The target is a GNAT family N-acetyltransferase from Kribbella.

Target sequence: MLETVRVRPISATDWPHIAELEQAAYGPLGLSEGRHALESWRALSPETCFVLGEPGALRGYVLAIPFPYGDYPQLGSSAGTLVGSPNLHLHDLAVAPAFRRTGLGREIVTHVNAVARDRGFLTISLIALSGTELFWSSNGFRPDPAVPAPSGYGDNARYLTKVL

Starting minibinder: SLLKKMERVVELFEDPGMPNKDIAAGVRAVRIRAEEIDEEIAEMLKEIEDELNGEEVDKDVLRAKMKKAVELLRKRLEERGGQ

Predicted starting complex, target first:
């Protein structure tokens, strides 16, 4: 069994690397929020935010927070106090370019699903950027027709949800 | 288990600050699971879900309907020897 890849809680020393991954993934799309915003999302729900990889050599990260169903954060906003929702919103997930298409994205999602079930969430939601639909559908996420198309996440973004 | 998830939904009804759309999403989640197990329970959940998405929502009535769905599932699991 390969057990060297670790999904683990975020530590303070991870933040420069998380910020680099986020900028690389979302900066070219004009969707980067910057480190301060990312830290504020993690602070809302530390137990549902993770990194993948060793200190100094991160392969990916995920920031998931309880958030009202059918709604989503505005990019660049500061996090508020959003607790108690049965919906866990995968606000941000990125895999380093060198590790894309190696199964790490699925591994992170699988871990978040397990944590969400253990903590009593009933659904997970996210905004799928254009071009990522097959990845998310292969992980069991589907559109909800009752939720309007998201704004602020680029053209053709979609609100997807998964029943846990 | 479906029973534990349905009991979680009853807790959502009991939270005075829980928005109706979040409760409805929870009911939808357990309805989808119930459709694989028990059509009558799935129909009860569909009715609750539809009313939560409507305009005049009486949460006390819907909580009672939800508790009835929980009790029906519990009874049917006991009849099947389920755990």
């Amino acid at each position: 069994m390969l057990e060297t890849v670790r999904v683990r809680p975020i530590s303070a020393t991870d933040w420069p690397h998380i910020a680099e991954l986020e900028q690389a993934a979302y900066g070219p799309l004009g969707l980067s929020e910057g480190r301060h915003a990312l830290e504020s999302w993690r602070a809302l729900s530390p137990e549902t935010c993770f990194v993948l990889g060793e200190p100094g050599a991160l392969r990916g990260y995920v920031l998931a927070i309880p958030f009202p169903y059918g709604d989503y954060p505005q990019l660049g906003s500061s996090a508020g106090t959003l607790v108690g929702s049965p919906n866990l919103h995968l606000h941000d997930l990125a895999v380093a370019p060198a590790f894309r298409r190696t199964g790490l994205g699925r591994e992170i999602v699988t871990h978040v699903n397990a944590v969400a079930r253990d903590r009593g969430f009933l659904t997970i939601s996210l905004i799928a950027l254009s071009g990522t639909e097959l990845f998310w559908s292969s992980n069991g996420f589907r559109p909800d027709p009752a939720v309007p198309a998201p704004s602020g996440y680029g053209d053709n973004a979609r609100y997807l949800t998964k029943v846990l | 288990s479906l029973l534990k998830k349905m009991e979680r939904v009853v807790e959502l009804f009991e939270d005075p600050g829980m928005p109706n759309k979040d409760i409805a999403a929870g009911v939808r989640a357990v309805r989808i699971r119930a459709e694989e197990i028990d059509e009558e329970i799935a129909e009860m959940l569909k009715e609750i879900e539809d009313e939560l998405n409507g305009e005049e929502v009486d949460k006390d009535v819907l909580r009672a309907k939800m508790k009835k769905a929980v009790e029906l599932l519990r009874k049917r699991l006991e009849e099947r020897g389920g755990q």

All structures and outcomes here are computed predictions, and none has been tested experimentally.

The first variant replaces R with H at position 80, in binder helix 4, where the arginine makes no steady target contact. Benchmarked against the starting design, which is the template until a variant beats it, this one ranks about equally for predicted binding. H80 also stays clear of the target, which probably explains the indifference.

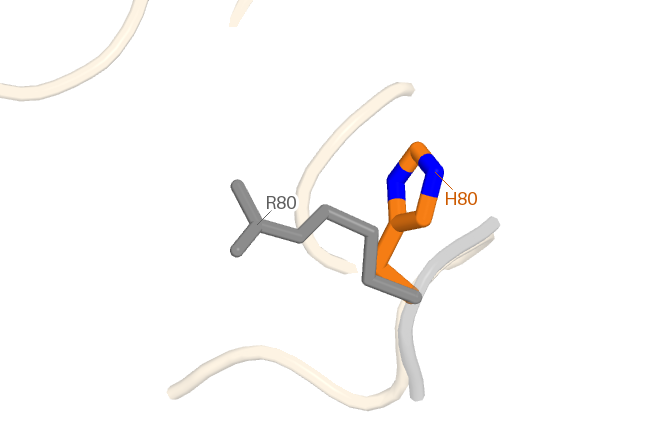
R to H at position 80, with no target residue near enough to draw; close-ups show the old side chain gray, the new one orange and target residues blue. These views use one predicted model apiece and draw its polar contacts as dashes; the discussion ignores those that don't recur across predictions.

Next is R to K at position 33, in helix 2, where the arginine hydrogen-bonds to the backbone of target L164. Honestly, the prediction looks like a wash, and the template stays. K33 gives up that bond but rests against target V163, so another long, positive side chain seems an adequate substitute.

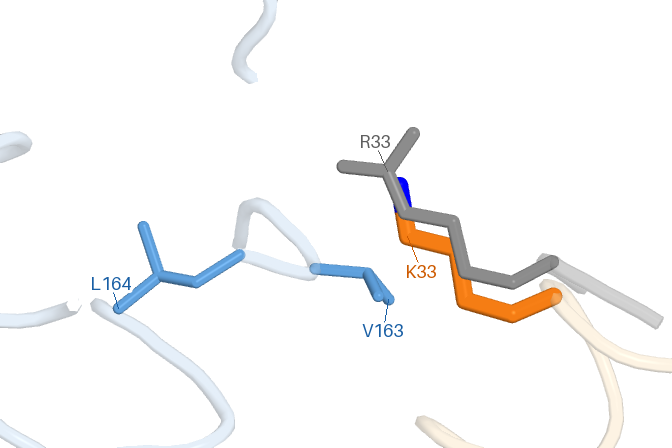
R to K at position 33, with target V163 and L164.

Binder F13, in helix 1, has no lasting contact with the target. Introduce F to L at position 13 and what you get is an improvement in predicted binding, making this the new template. L13 makes no contact either. Elsewhere, binder R8 gains packing against target G120 and binder V30 against target L122, while binder K5 and D22 lose some contacts. The smaller side chain may let the helices settle differently.

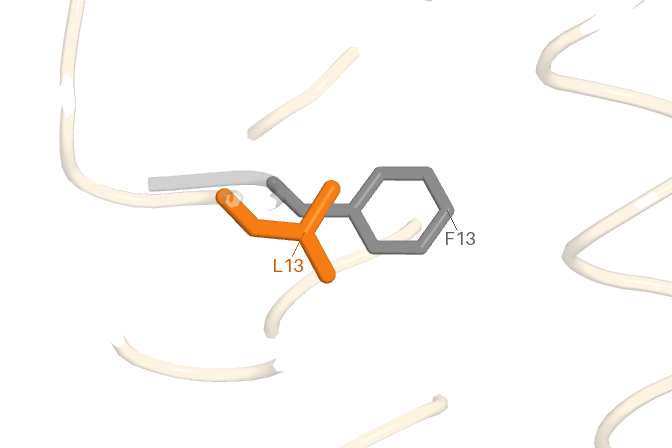
F to L at position 13, with no target residue near enough to draw.

In this template, R33 lies against target V163 and hydrogen-bonds to the backbones of V163 and L164. The binder is altered by R to H at position 33. Its modelled grip is thereby loosened. H33 holds no steady contact, probably because histidine is shorter than arginine or lysine and mostly uncharged.

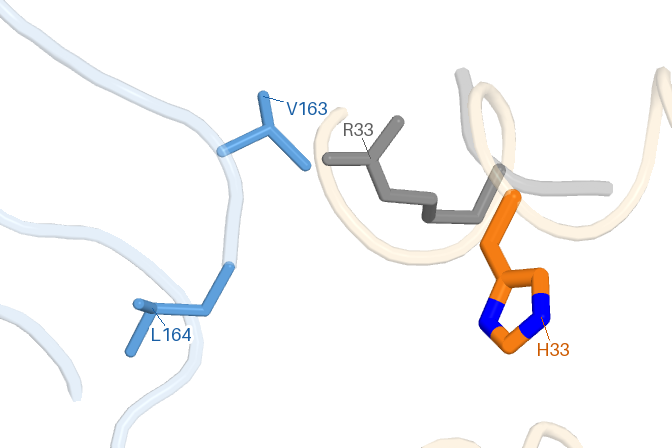
R to H at position 33, with target V163 and L164.

A to Y at position 29 changes a helix 2 residue that nestles against target L122 and V163. Benchmarked against the template, the variant ranks far lower for predicted binding. No reliable bound arrangement emerges, so its contacts cannot be read. An aromatic ring plausibly cannot fit where a methyl group sat.

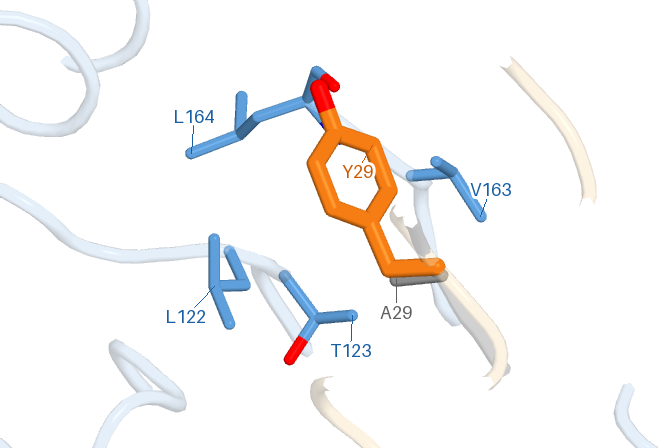
A to Y at position 29, overlaid on the template's pose, with target L122, T123, V163 and L164.

L to M at position 12 concerns a helix 1 leucine that leans on target P86. Honestly, the prediction looks like a big step backward. M12 still touches P86, but binder R8 and V30 both lose their packing against target L122. Branched leucine may brace this hydrophobic patch better than flexible methionine.

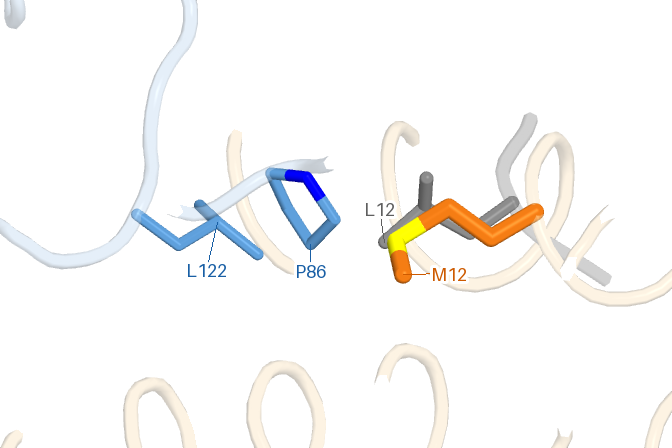
L to M at position 12, with target P86 and L122.

Back to binder R33 and its bonds to the backbone of target V163 and L164. Introduce R to M at position 33 and what you get is a steep decline in predicted binding. M33 only grazes L164, and binder R8 loses hold of target G120. Methionine is long but has neither charge nor a hydrogen-bond donor, which suggests that length alone is insufficient.

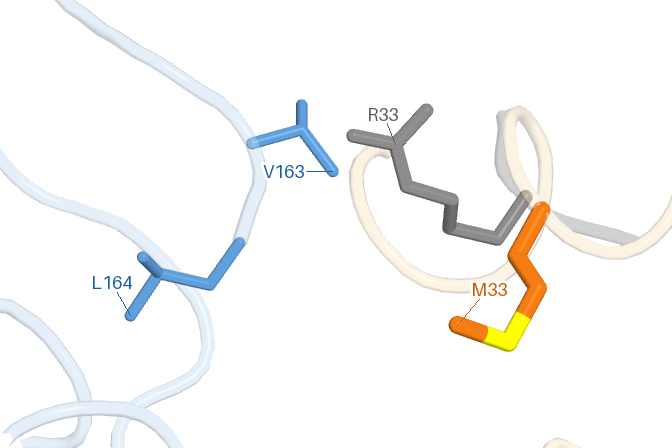
R to M at position 33, with target V163 and L164.

R8, in helix 1, hydrogen-bonds to the backbone of target G120 and lies along G120 and L122. The binder is altered by R to Q at position 8. Its predicted hold is thereby weakened. Q8 keeps the bond and the L122 contact but no longer packs against G120, and binder V30 leaves target L122. Arginine's reach or charge apparently adds something beyond the bond.

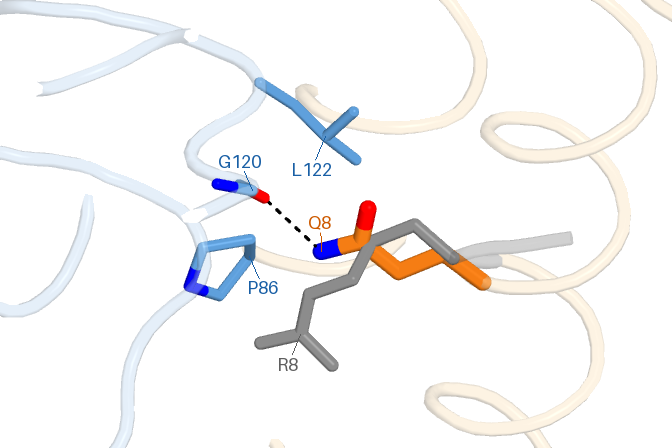
R to Q at position 8, with target P86, G120 and L122.

N to I at position 20 replaces a helix 2 residue with no persistent target contact. Benchmarked against the template, the variant ranks about level for predicted binding and is not adopted. I20 also finds no partner, so the added hydrophobic surface presumably goes unused.

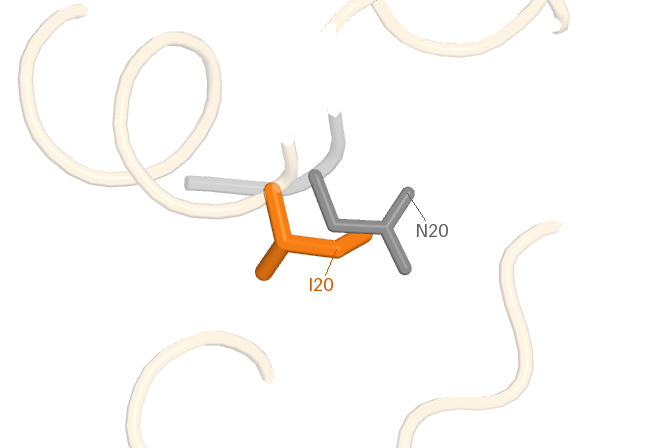
N to I at position 20, with no target residue near enough to draw.

A to I at position 29 revisits the alanine beside target L122 and V163. Honestly, this looks like a major setback for predicted binding. I29 touches target Y69, T123 and V163, and binder R28 forms a salt bridge with target D144. However, positions 29 and 30 lose target L122, and binder R33 loses target V163. As with tyrosine, bulk seems to be the trouble, here shifting the helix despite the new contacts.

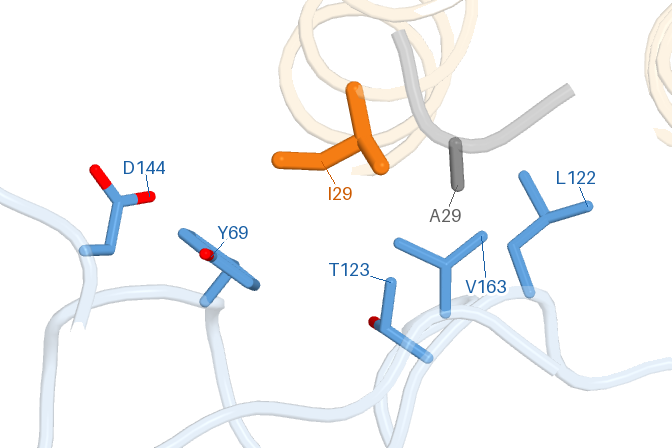
A to I at position 29, with target Y69, L122, T123, D144 and V163.

Binder G26, in helix 2, only brushes target L122. Introduce G to S at position 26 and what you get is better predicted binding and a new template. S26 sits against target P86. Binder R8 and K21 gain hydrogen bonds to the backbones of target G84 and Y69 respectively, and binder P19 meets target L82, though binder A29 loses target L122. Serine probably fills a small gap and may steady the helix relative to glycine.

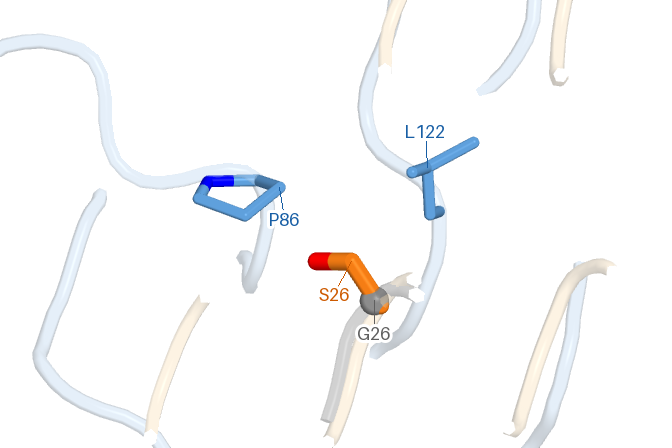
G to S at position 26, with target P86 and L122.

K5, in helix 1, rests on target L122. The binder is altered by K to M at position 5. Its computed grip is thereby greatly loosened. M5 still meets L122, but the contacts just gained with target G84, L82 and Y69 disappear. Lysine's amine may matter, since it reaches the backbone of target L164 in several other models. That residue ends the target chain shown, so its carboxylate could attract positive side chains.

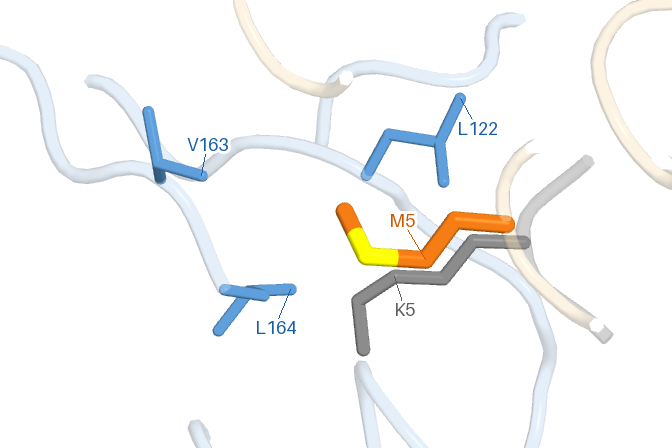
K to M at position 5, with target L122, V163 and L164.

L to A at position 52 shortens a helix 3 residue that has no steady contact with the target. Benchmarked against the template, the variant ranks higher for predicted binding and takes its place. A52 makes no contact either. Binder K21 trades its hydrogen bond to target Y69 for packing, and binder D22 also packs there. Binder A29 regains target L122, while binder R33 stops packing against target V163. The effect looks indirect, and the contacts do not establish its cause.

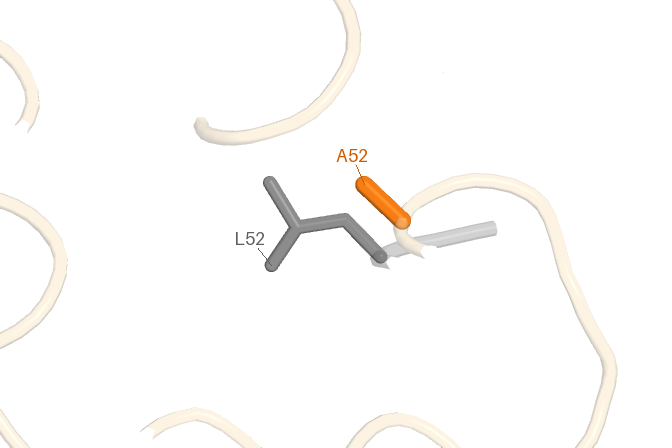
L to A at position 52, with no target residue near enough to draw.

A to Y at position 29 is now tried on this template, where the alanine again touches target L122 and V163. Honestly, the prediction looks like a long step backward. Once more, no dependable pose appears, reinforcing the inference that this site has little room.

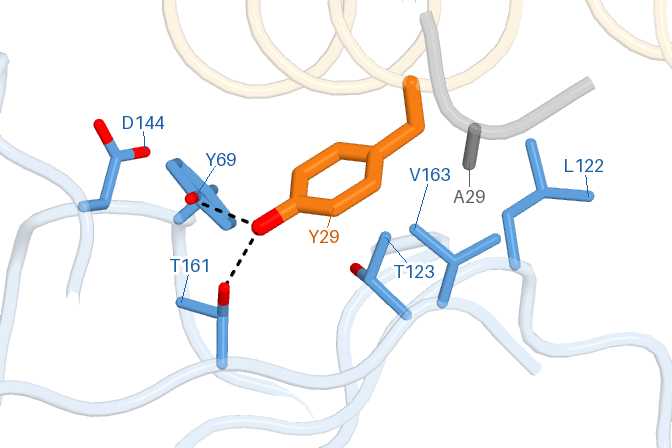
A to Y at position 29, with target Y69, L122, T123, D144, T161 and V163.

Binder D22, in helix 2, tucks against target P68, Y69 and P86 and hydrogen-bonds to the Y69 backbone. Introduce D to A at position 22 and what you get is a sharp fall in predicted binding. A22 retains only a faint touch on P86, and binder K21 comes off target Y69. Removing the carboxylate likely removes an anchor to this target loop.

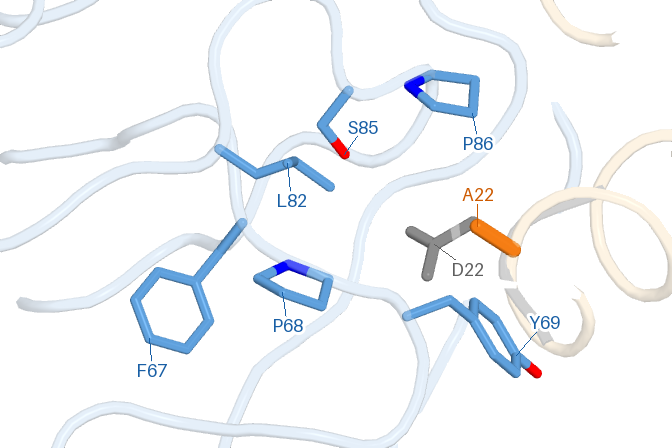
D to A at position 22, with target F67, P68, Y69, L82, S85 and P86.

The next replacement addresses the same aspartate, set among target P68, Y69 and P86. The binder is altered by D to E at position 22. Its modelled grip is thereby much weakened. E22 keeps P68 and Y69, including the backbone bond, and hydrogen-bonds to target S85. It loses P86, however, and binder P19 leaves target L82. The charge is unchanged, so the site appears to need aspartate's length too.

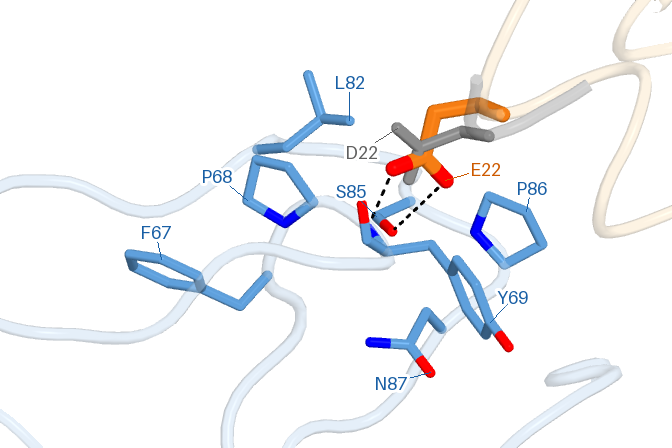
D to E at position 22, with target F67, P68, Y69, L82, S85, P86 and N87.

M to K at position 18 changes a binder loop residue that lies against target P86. Benchmarked against the template, the variant ranks lower for predicted binding. K18 hydrogen-bonds to the backbone of target G84 instead, while binder R8 loses its own bond there. Binder P19 and D22 lose target L82 and P68 respectively. The new polar contact seems a poor exchange for nonpolar cover on the proline.

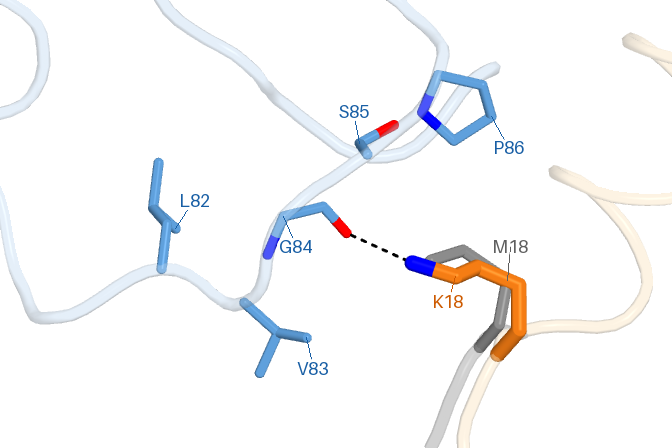
M to K at position 18, with target L82, V83, G84, S85 and P86.

The best design carries F to L at position 13, G to S at position 26 and L to A at position 52. Its predicted binding is far better than the starting design's, and its interface is modelled with confidence.

Final sequence: SLLKKMERVVELLEDPGMPNKDIAASVRAVRIRAEEIDEEIAEMLKEIEDEANGEEVDKDVLRAKMKKAVELLRKRLEERGGQ

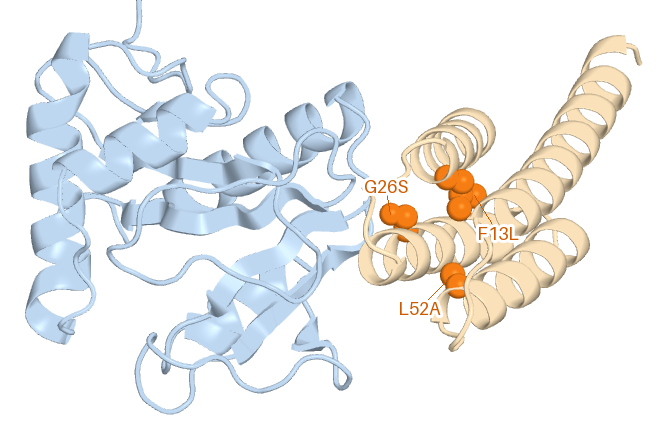
The final complex, with the target pale blue, the binder pale orange and the side chains that differ from the start as orange spheres.

The predictions favor a binder that covers target P86 and L122 closely and hydrogen-bonds to the backbone nearby. Around P86, they favor leucine at binder position 12, methionine at 18 and serine over glycine at 26. Aspartate at 22 anchors the target's P68 and Y69 loop, flanked by binder K21 and A25. Against target L122 and V163, position 29 does best as a small alanine, with binder V30 also on L122. Long, positive side chains suit the polar contacts: lysine at 5 for target L164, arginine at 8 for target G84 and G120, and arginine or possibly lysine at 33 for target V163 and L164. Away from the interface, the smaller L13 and A52 are favored. The changes to avoid are bulk at 29, shortening or lengthening the side chain at 22, methionine at 12, lysine at 18, and neutral replacements at 5, 8 or 33.